Shaping a minibinder against a UspA domain protein

The edge of a β-strand poses a particular chemical problem. Its backbone amides and carbonyls can already form hydrogen bonds with water, so a binder that displaces the water must replace those bonds while also accommodating the neighbouring side chains. Here an 85-residue minibinder meets such a site on a UspA domain protein from Halobacteria. All structures and binding effects described are model predictions, and experiments might show something different.

The target sequence is: MSNSLFRRVVAPVATPDDAATTADALVPHVTGTDSTVVAVHVIEKAGGAPDKASVAQREQYASDVFDVFADGFEDTGLTLETDLRYGTDVAATIIDAAHDNDASAIVFTPRGGSRWRKLLTGDVTHKLVTESNVPILSLSDREVNEA

The starting binder sequence is: SIYTNRVDYLDGSSMTIYSAEPFEEGDAVGFFDLETKELILFSPEKQIAYVYDKDGNKRELTYEEFLEKQAEMVVDFIEERAGLR

Computed backbone of the complex, before any changes:
Amino acid sequence: MSNSLFRRVVAPVATPDDAATTADALVPHVTGTDSTVVAVHVIEKAGGAPDKASVAQREQYASDVFDVFADGFEDTGLTLETDLRYGTDVAATIIDAAHDNDASAIVFTPRGGSRWRKLLTGDVTHKLVTESNVPILSLSDREVNEA
Amino acid sequence: SIYTNRVDYLDGSSMTIYSAEPFEEGDAVGFFDLETKELILFSPEKQIAYVYDKDGNKRELTYEEFLEKQAEMVVDFIEERAGLR
């Protein structure tokens, strides 16, 4: 009945490349544990009602993102879940997903050009931390760390 | 306000932890043990380390104990790379 940093990790993933990078960074932290990883993809609403074809294309893209993420956890034995969301405010939607999934932490892999790098600005990071009630983990690779 | 803690790994990657509650009072440097899944944060000001284990339990290490654990992690890292030869 213990609570750990990686017990139930919510990992927002925006693109297949982001999913691959996030999985690669996250696996060493959770392998060999009873951790659950929840991939969250947010489909941003533009306002108005989209047609059925546009929705189908966005949902197929989300499925592709989740497939890439799941491939990164192949042979780890970890519990992987997926959560597809629609929202107009990405940060608020991620906070809701963290609450709904009983997250212990939210993980991002920001890097050059990543939308998550812009999202993790001071005011937004403060909102994510305080409103989700869990730590935010930014996992960076060697190339980002040279700054 | 929020708290920020940074963990650097031997391969050059890192983890930055943003939290509403402090893991350690004051400035801290740290590492995450990828084998034991322990988060170790050292306070240079206080000369002590705080260890959060995989189950979330907190304990303290002296500076000497921190250095010993850090050295063990470096040796394990080197041996693992050699074992992959």
């Amino acid at each position: 009945m213990s609570n750990s940093l990686f017990r139930r990790v919510v990992a927002p993933v925006a693109t297949p490349d982001d999913a691959a990078t996030t999985a690669d960074a996250l696996v060493p932290h959770v392998t060999g544990t009873d951790s659950t990883v929840v991939a969250v993809h947010v489909i941003e609403k533009a306002g108005g009602a989209p047609d059925k074809a546009s929705v189908a294309q966005r949902e197929q893209y989300a499925s592709d993102v989740f497939d890439v993420f799941a491939d990164g956890f192949e042979d780890t034995g970890l519990t992987l879940e997926t959560d597809l969301r629609y929202g107009t405010d990405v940060a608020a939607t991620i906070i809701d997903a963290a609450h709904d999934n009983d997250a212990s932490a939210i993980v991002f892999t920001p890097r050059g050009g990543s939308r998550w790098r812009k999202l993790l600005t001071g005011d937004v990071t403060h909102k994510l931390v305080t409103e989700s009630n869990v730590p935010i983990l930014s996992l960076s690779d060697r190339e980002v760390n040279e700054a | 306000s929020i708290y920020t803690n940074r963990v650097d790994y031997l391969d050059g990657s890192s983890m930055t932890i943003y939290s509403a509650e402090p893991f350690e009072e004051g400035d801290a440097v740290g590492f995450f043990d990828l084998e034991t899944k322990e988060l170790i944060l050292f306070s240079p000001e206080k000369q002590i380390a705080y260890v959060y284990d995989k189950d979330g339990n907190k304990r303290e290490l002296t500076y000497e104990e921190f250095l010993e654990k850090q050295a063990e992690m470096v040796v394990d890292f080197i041996e693992e790379r050699a074992g992959l030869r």

In the starting model, the binder's second strand runs alongside a target strand, with backbone hydrogen bonds from binder S14, T16 and Y18 to target S140, S138 and I136, respectively. Binder Y9, F32, L34 and K37 gather around target H29, while binder I2 rests on a helix at target H126 and V129. Below, target residues are always identified as such, and all others belong to the binder. Each step is made on, and compared with, the best design so far.

The first step, I17V/F23M, comes out far behind in the prediction. I17 lies against target L137, and the loop residue F23 grazes target L5 and P135. With both replaced, the binder can no longer be placed reliably on the target. Valine shortens a nonpolar contact and methionine exchanges a rigid ring for a flexible chain, but their effects cannot be separated here.

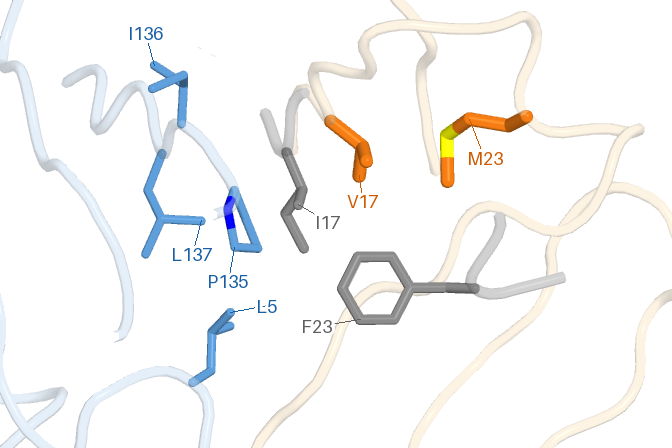
I17V/F23M with target L5, P135, I136 and L137, showing old side chains in gray, new ones in orange and target residues in blue. Dashes in these pictures mark polar contacts in a single prediction; the text counts only contacts that most of the models share.

G12S is predicted to be strongly deleterious. G12 sits at the beginning of the second strand, where its backbone forms a hydrogen bond with target N145, and the serine variant has no dependable binding geometry. Glycine can adopt backbone angles that are costly for other residues, so even a small side chain may strain this spot.

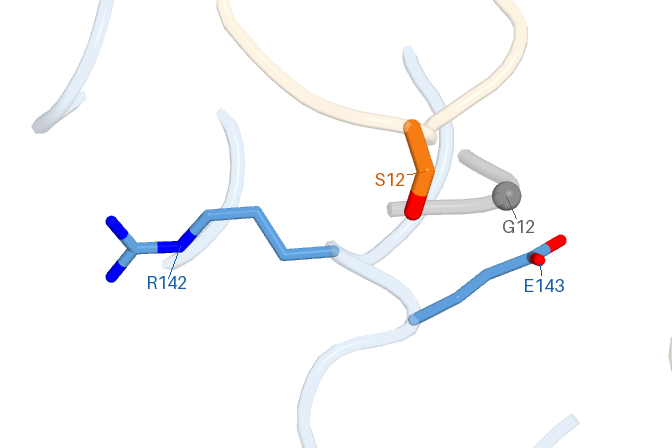
G12S shown with target R142 and E143.

With G12Y at the same position, the binder is expected to be much weaker. Again no trustworthy complex emerges in which to look for the bond to target N145. Since a small side chain and a large one fare alike, the likely requirement is glycine itself, for its flexibility or its lack of bulk.

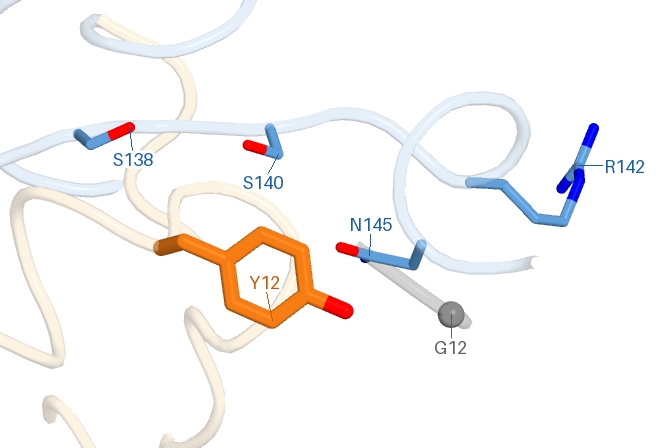
G12Y shown with target S138, S140, R142 and N145.

The next step is Y18R, and the modelled interface deteriorates sharply. Y18 contacts target T125 and I136 while its backbone pairs with the latter. Arginine could in principle make the same backbone bond, yet the variant's placement is uncertain. This suggests that the aromatic ring matters, and that a flexible, charged chain is a poor cover for this largely nonpolar patch.

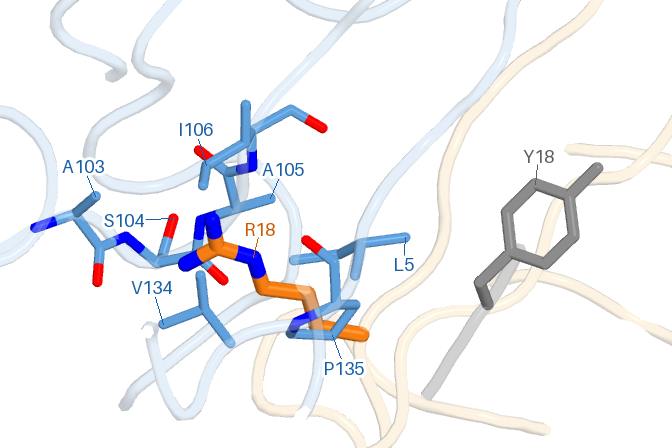
Y18R with target residues including L5, I106, V134 and P135.

E35K comes out far ahead in the prediction and becomes the best design so far. Neither glutamate nor lysine at this loop position holds a lasting contact with the target. Elsewhere, I17 gains a contact with target M1, A20 meets target V129 and T130, and K37 loses its hydrogen bond to the backbone of target T31. The target is rich in acidic residues, so replacing a negative charge with a positive one plausibly helps at a distance, although no specific salt bridge supports that inference.

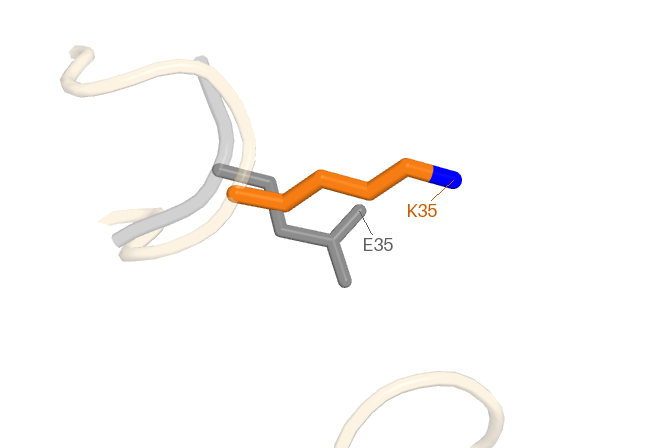
E35K, with no target residue near enough to be drawn.

On this new background, K37G is expected to give a weaker binder. K37, in the fourth strand, forms a hydrogen bond to the backbone of target P28 and lies across target H29 and T33. Glycine keeps none of this. The contacts of F32 with target F6, L34 with target H29 and K54 with target S4 also disappear. Lysine seems to suit the site by combining a long hydrocarbon stem with a tip that donates hydrogen bonds.

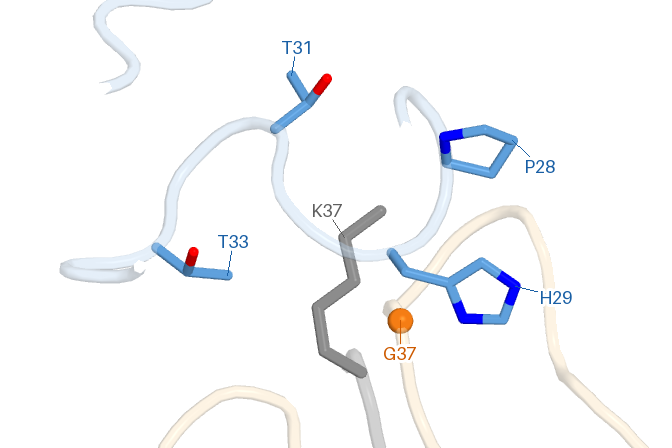
K37G shown with target P28, H29, T31 and T33.

The pair N5L/S14T is predicted to be beneficial, and both changes are carried forward. Position 5, in the first strand, has no persistent target contact before or after. T14 preserves the backbone bond to target S140, and L41 picks up a contact with target M1. Threonine favors strand geometry more than serine does, as does leucine relative to asparagine, so either change might steady the binder's sheet.

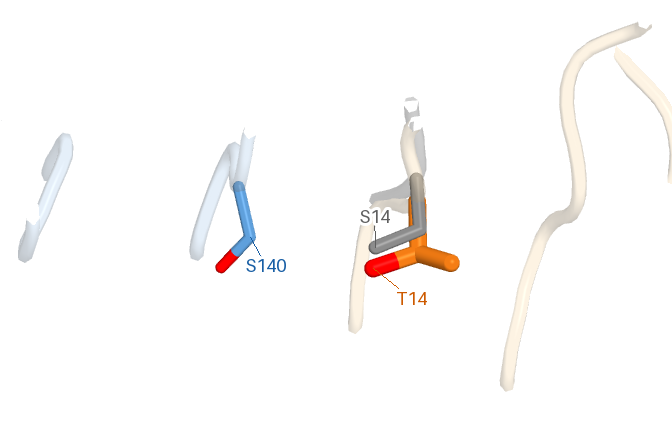
S14T shown with target S140.

S1H/Y9S comes out behind in the prediction. S1 only brushes target H126, and histidine there finds no regular partner. Y9 both lies against target H29 and forms a hydrogen bond with it, whereas serine hardly reaches it. Among other rearrangements, K37 loses target H29, Y18 loses target T125, and D55 approaches the like charge of target D34. New contacts from M15 to target L5 and from K37 to target T31 apparently do not compensate. Loss of the tyrosine is a reasonable explanation, though it is not tested alone.

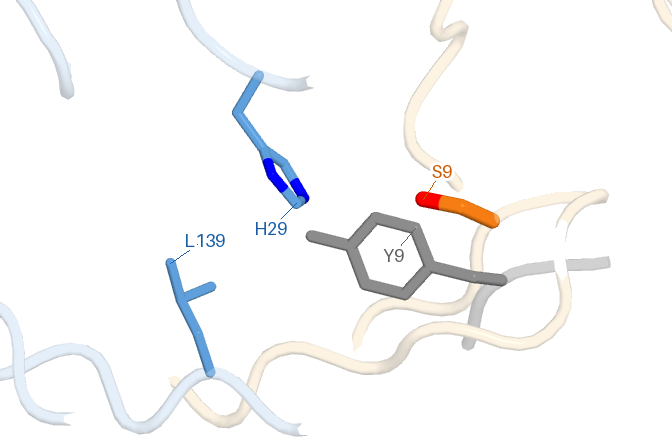
Y9S shown with target H29 and L139.

After D27V the design is expected to be a stronger binder, and the change is kept. This loop position makes no sustained target contact with either side chain. The variant actually gives up contacts, those of A20 with target V129 and of L39 and L41 with target M1, so the contacts do not explain the gain. As with E35K, removing a negative charge may lessen repulsion from the acidic target.

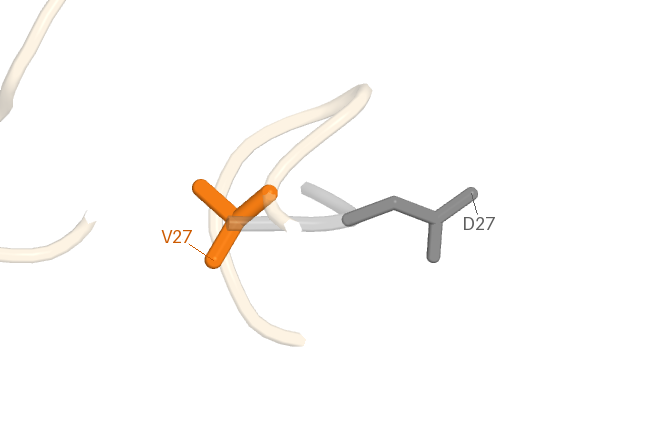
D27V, with no target residue within drawing range.

When I17Y/A20Y is introduced, the modelled interface deteriorates. Y17 retains the isoleucine's contact with target L137 and adds target L5 and P135. In the following loop, A20 merely skims target V129, while Y20 rests on target N133 and V134. Touching more of the target therefore need not help. The large rings may carry a cost in crowding or in burying their hydroxyl groups, but the contacts do not reveal the cause.

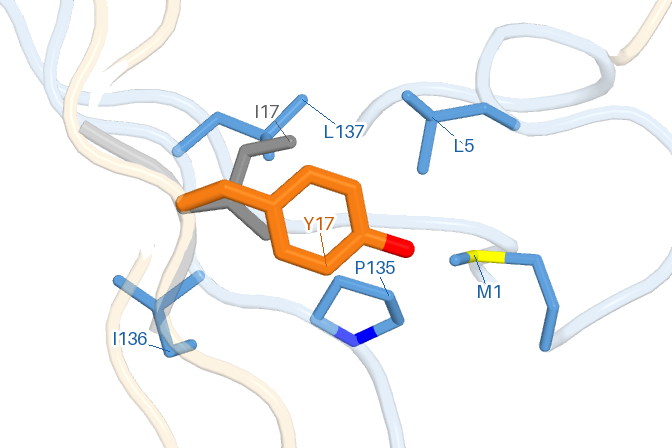
I17Y shown with target M1, L5, P135, I136 and L137.

Y52F is predicted to be neutral, so the best design so far keeps its tyrosine. Either ring, projecting from the fifth strand, sits against target M1, and in the variant I17 also reaches that residue. Aromatic rings associate well with methionine, and the hydroxyl group appears to add little here.

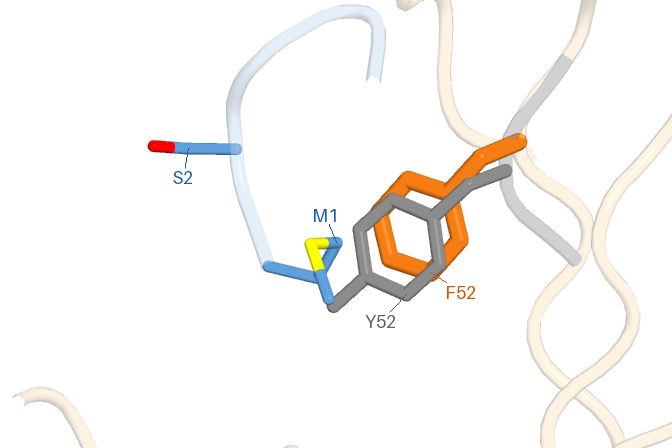
Y52F shown with target M1 and S2.

M15V puts the design far behind in the prediction. From the paired strand, M15 spans target L137 and L139, but valine reaches only the second of these. An added contact between I17 and target M1 does not make up the difference. Valine is nonpolar and well suited to strands, so what is missing is probably the length and flexibility that let methionine cover both leucines.

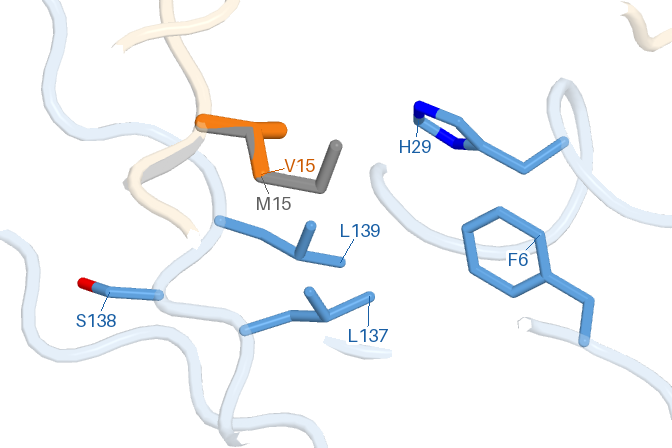
M15V shown with target F6, H29, L137, S138 and L139.

The combination S13Y/L39M is predicted to be deleterious. S13 makes only glancing contact with target S140 and D141, while tyrosine settles against target D141 and R142. Position 39 remains at the fringe of target L5 with either side chain. A ring laid over charged residues may deprive them of water for little return, although the methionine could also be responsible.

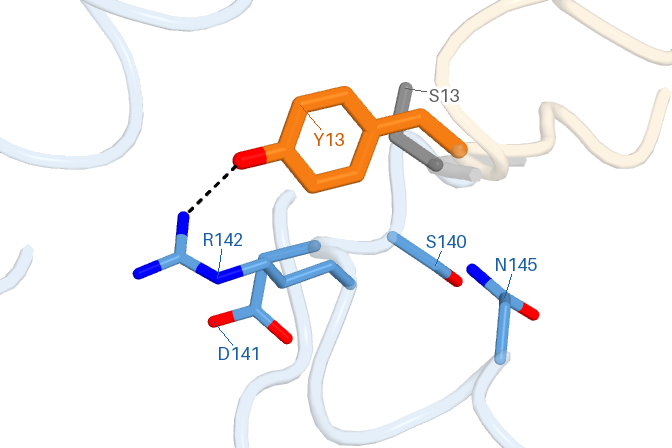
S13Y shown with target S140, D141, R142 and N145.

I2N is expected to make a much weaker binder. I2 covers target H126 and V129, whereas asparagine leaves that helix and makes only faint contact with target N145 and E146. The binder shifts on the target, and Y18 loses its contact with target T125. Asparagine is close to isoleucine in size but prefers water, which suggests that a nonpolar anchor here helps set the binder's orientation.

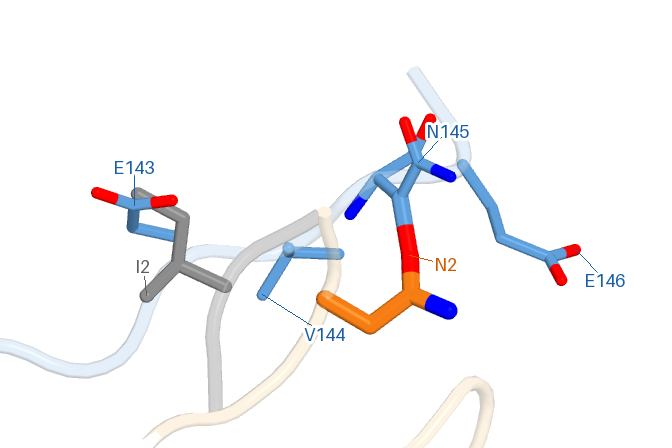
I2N shown with target E143, V144, N145 and E146.

With S19Y/G56L, the modelled interface deteriorates greatly. S19 lightly touches target V129, and tyrosine adds only an equally light touch on target P135. G56, in the sixth strand, lies loosely beside target S2, N3 and S4. Leucine presses against the last two, while Y52 loses target M1. The added bulk may displace the target's N-terminal segment or strain the binder's backbone, but a contribution from Y19 cannot be excluded.

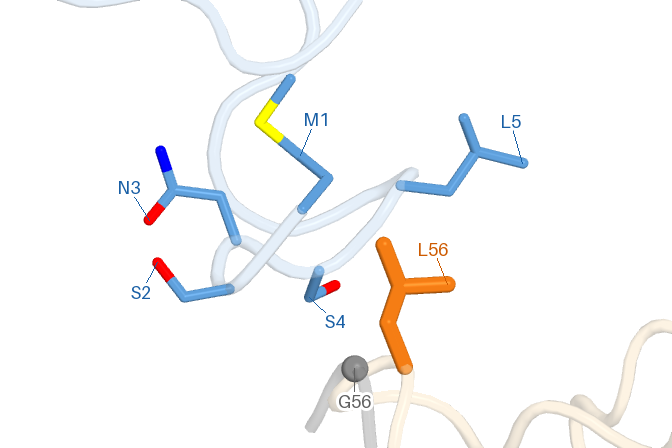
G56L shown with target M1, S2, N3, S4 and L5.

D55H comes out about level in the prediction and is not retained. Aspartate and histidine at this loop position both make marginal contact with target S4. The result qualifies the electrostatic argument, since removing a negative charge from the binder does not help at every position.

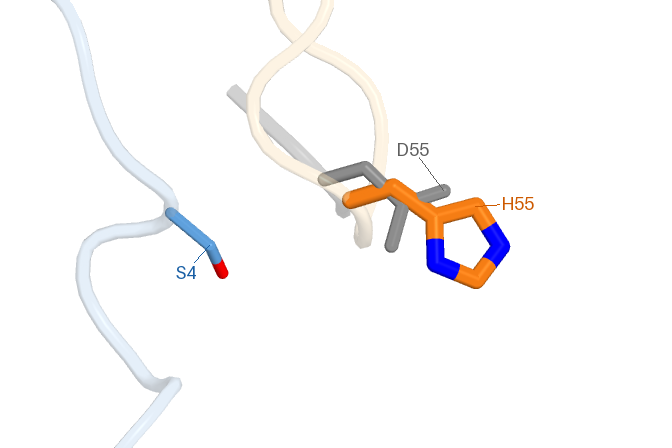
D55H shown with target S4.

T4P is predicted to be severely deleterious. T4 has no stable contact with the target, yet the proline variant yields no credible bound arrangement. Proline lacks an amide hydrogen and restricts the backbone, so it probably disrupts the first strand and the sheet that presents the binding residues.

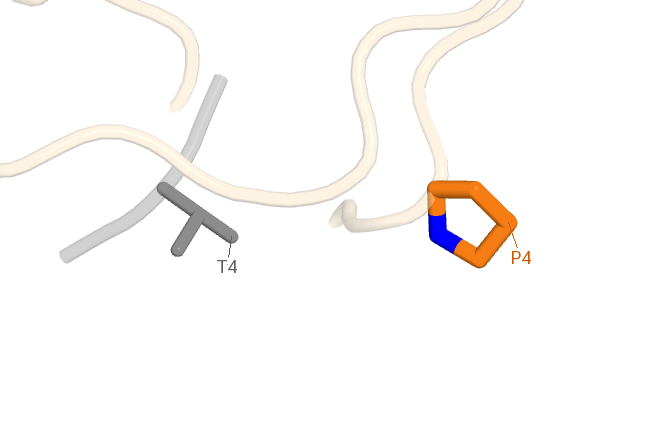
T4P, with no target residue close enough to appear.

The double change M15Q/D55P falls far behind in the prediction. Before it, M15 bridges target L137 and L139 and D55 grazes target S4, and afterwards the binder's position is unresolved. Glutamine has about the length of methionine but would bring a polar amide to the leucines, and proline may distort its loop. Either could account for the result, although M15V has already shown position 15 to be sensitive.

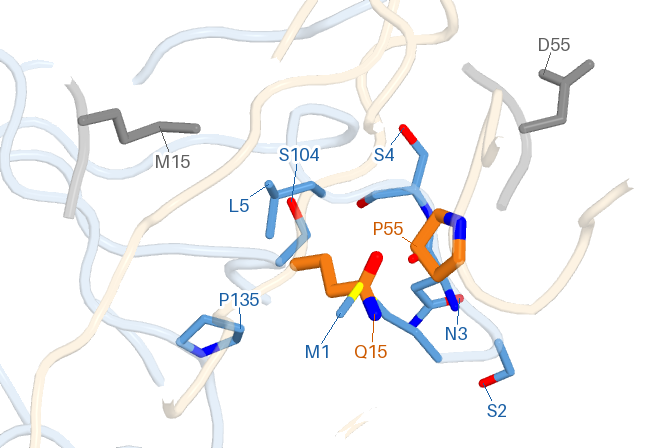
M15Q/D55P with target residues including M1, S4, L5 and P135.

S13N leaves the modelled interface about as favorable as before, and serine stays. Both residues make slight contact with target S140 and D141, and a regained contact between L39 and target M1 brings no evident benefit. A small polar side chain seems adequate beside this polar part of the target.

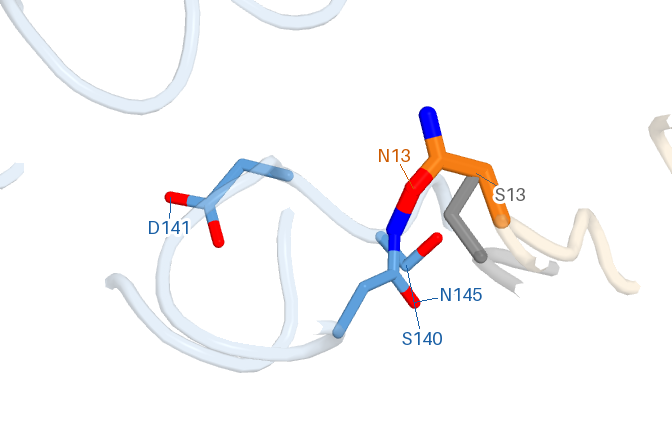
S13N shown with target S140, D141 and N145.

The best design overall carries N5L/S14T/D27V/E35K. It comes out far ahead of the starting design in the prediction, and its interface is modelled with confidence.

Its sequence is: SIYTLRVDYLDGSTMTIYSAEPFEEGVAVGFFDLKTKELILFSPEKQIAYVYDKDGNKRELTYEEFLEKQAEMVVDFIEERAGLR

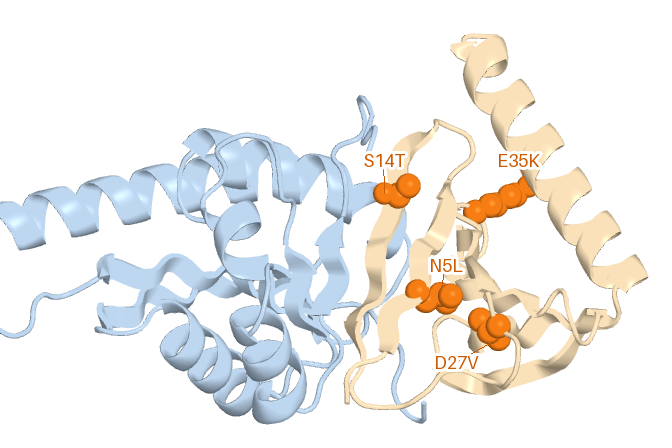
The whole final complex, with the target in pale blue, the binder in pale orange and side chains that differ from the start as orange spheres.

For this target, the predictions favor a binder strand whose positions 14, 16 and 18 pair with the backbone of target S140, S138 and I136. Around that pairing they favor a long nonpolar side chain at 15 across target L137 and L139, an aromatic ring at 18 against target T125 and I136, and a nonpolar anchor at 2 on target H126 and V129. The patch around target H29 is served by lysine at 37, together with Y9 and F32, while either tyrosine or phenylalanine at 52 covers target M1. The case for Y9, and for I17 on target L137, rests on paired changes, and F32 is never varied.

Beyond these contacts, the predictions favor glycine at 12, the strand-forming pair of leucine at 5 and threonine at 14, and lysine at 35 and valine at 27 in place of acidic residues. They disfavor proline in the first strand and shorter or more polar replacements for the main contact residues. Bulkier side chains around the rim of the site, tried only in paired changes, also come out behind in the prediction even when they touch more of the target.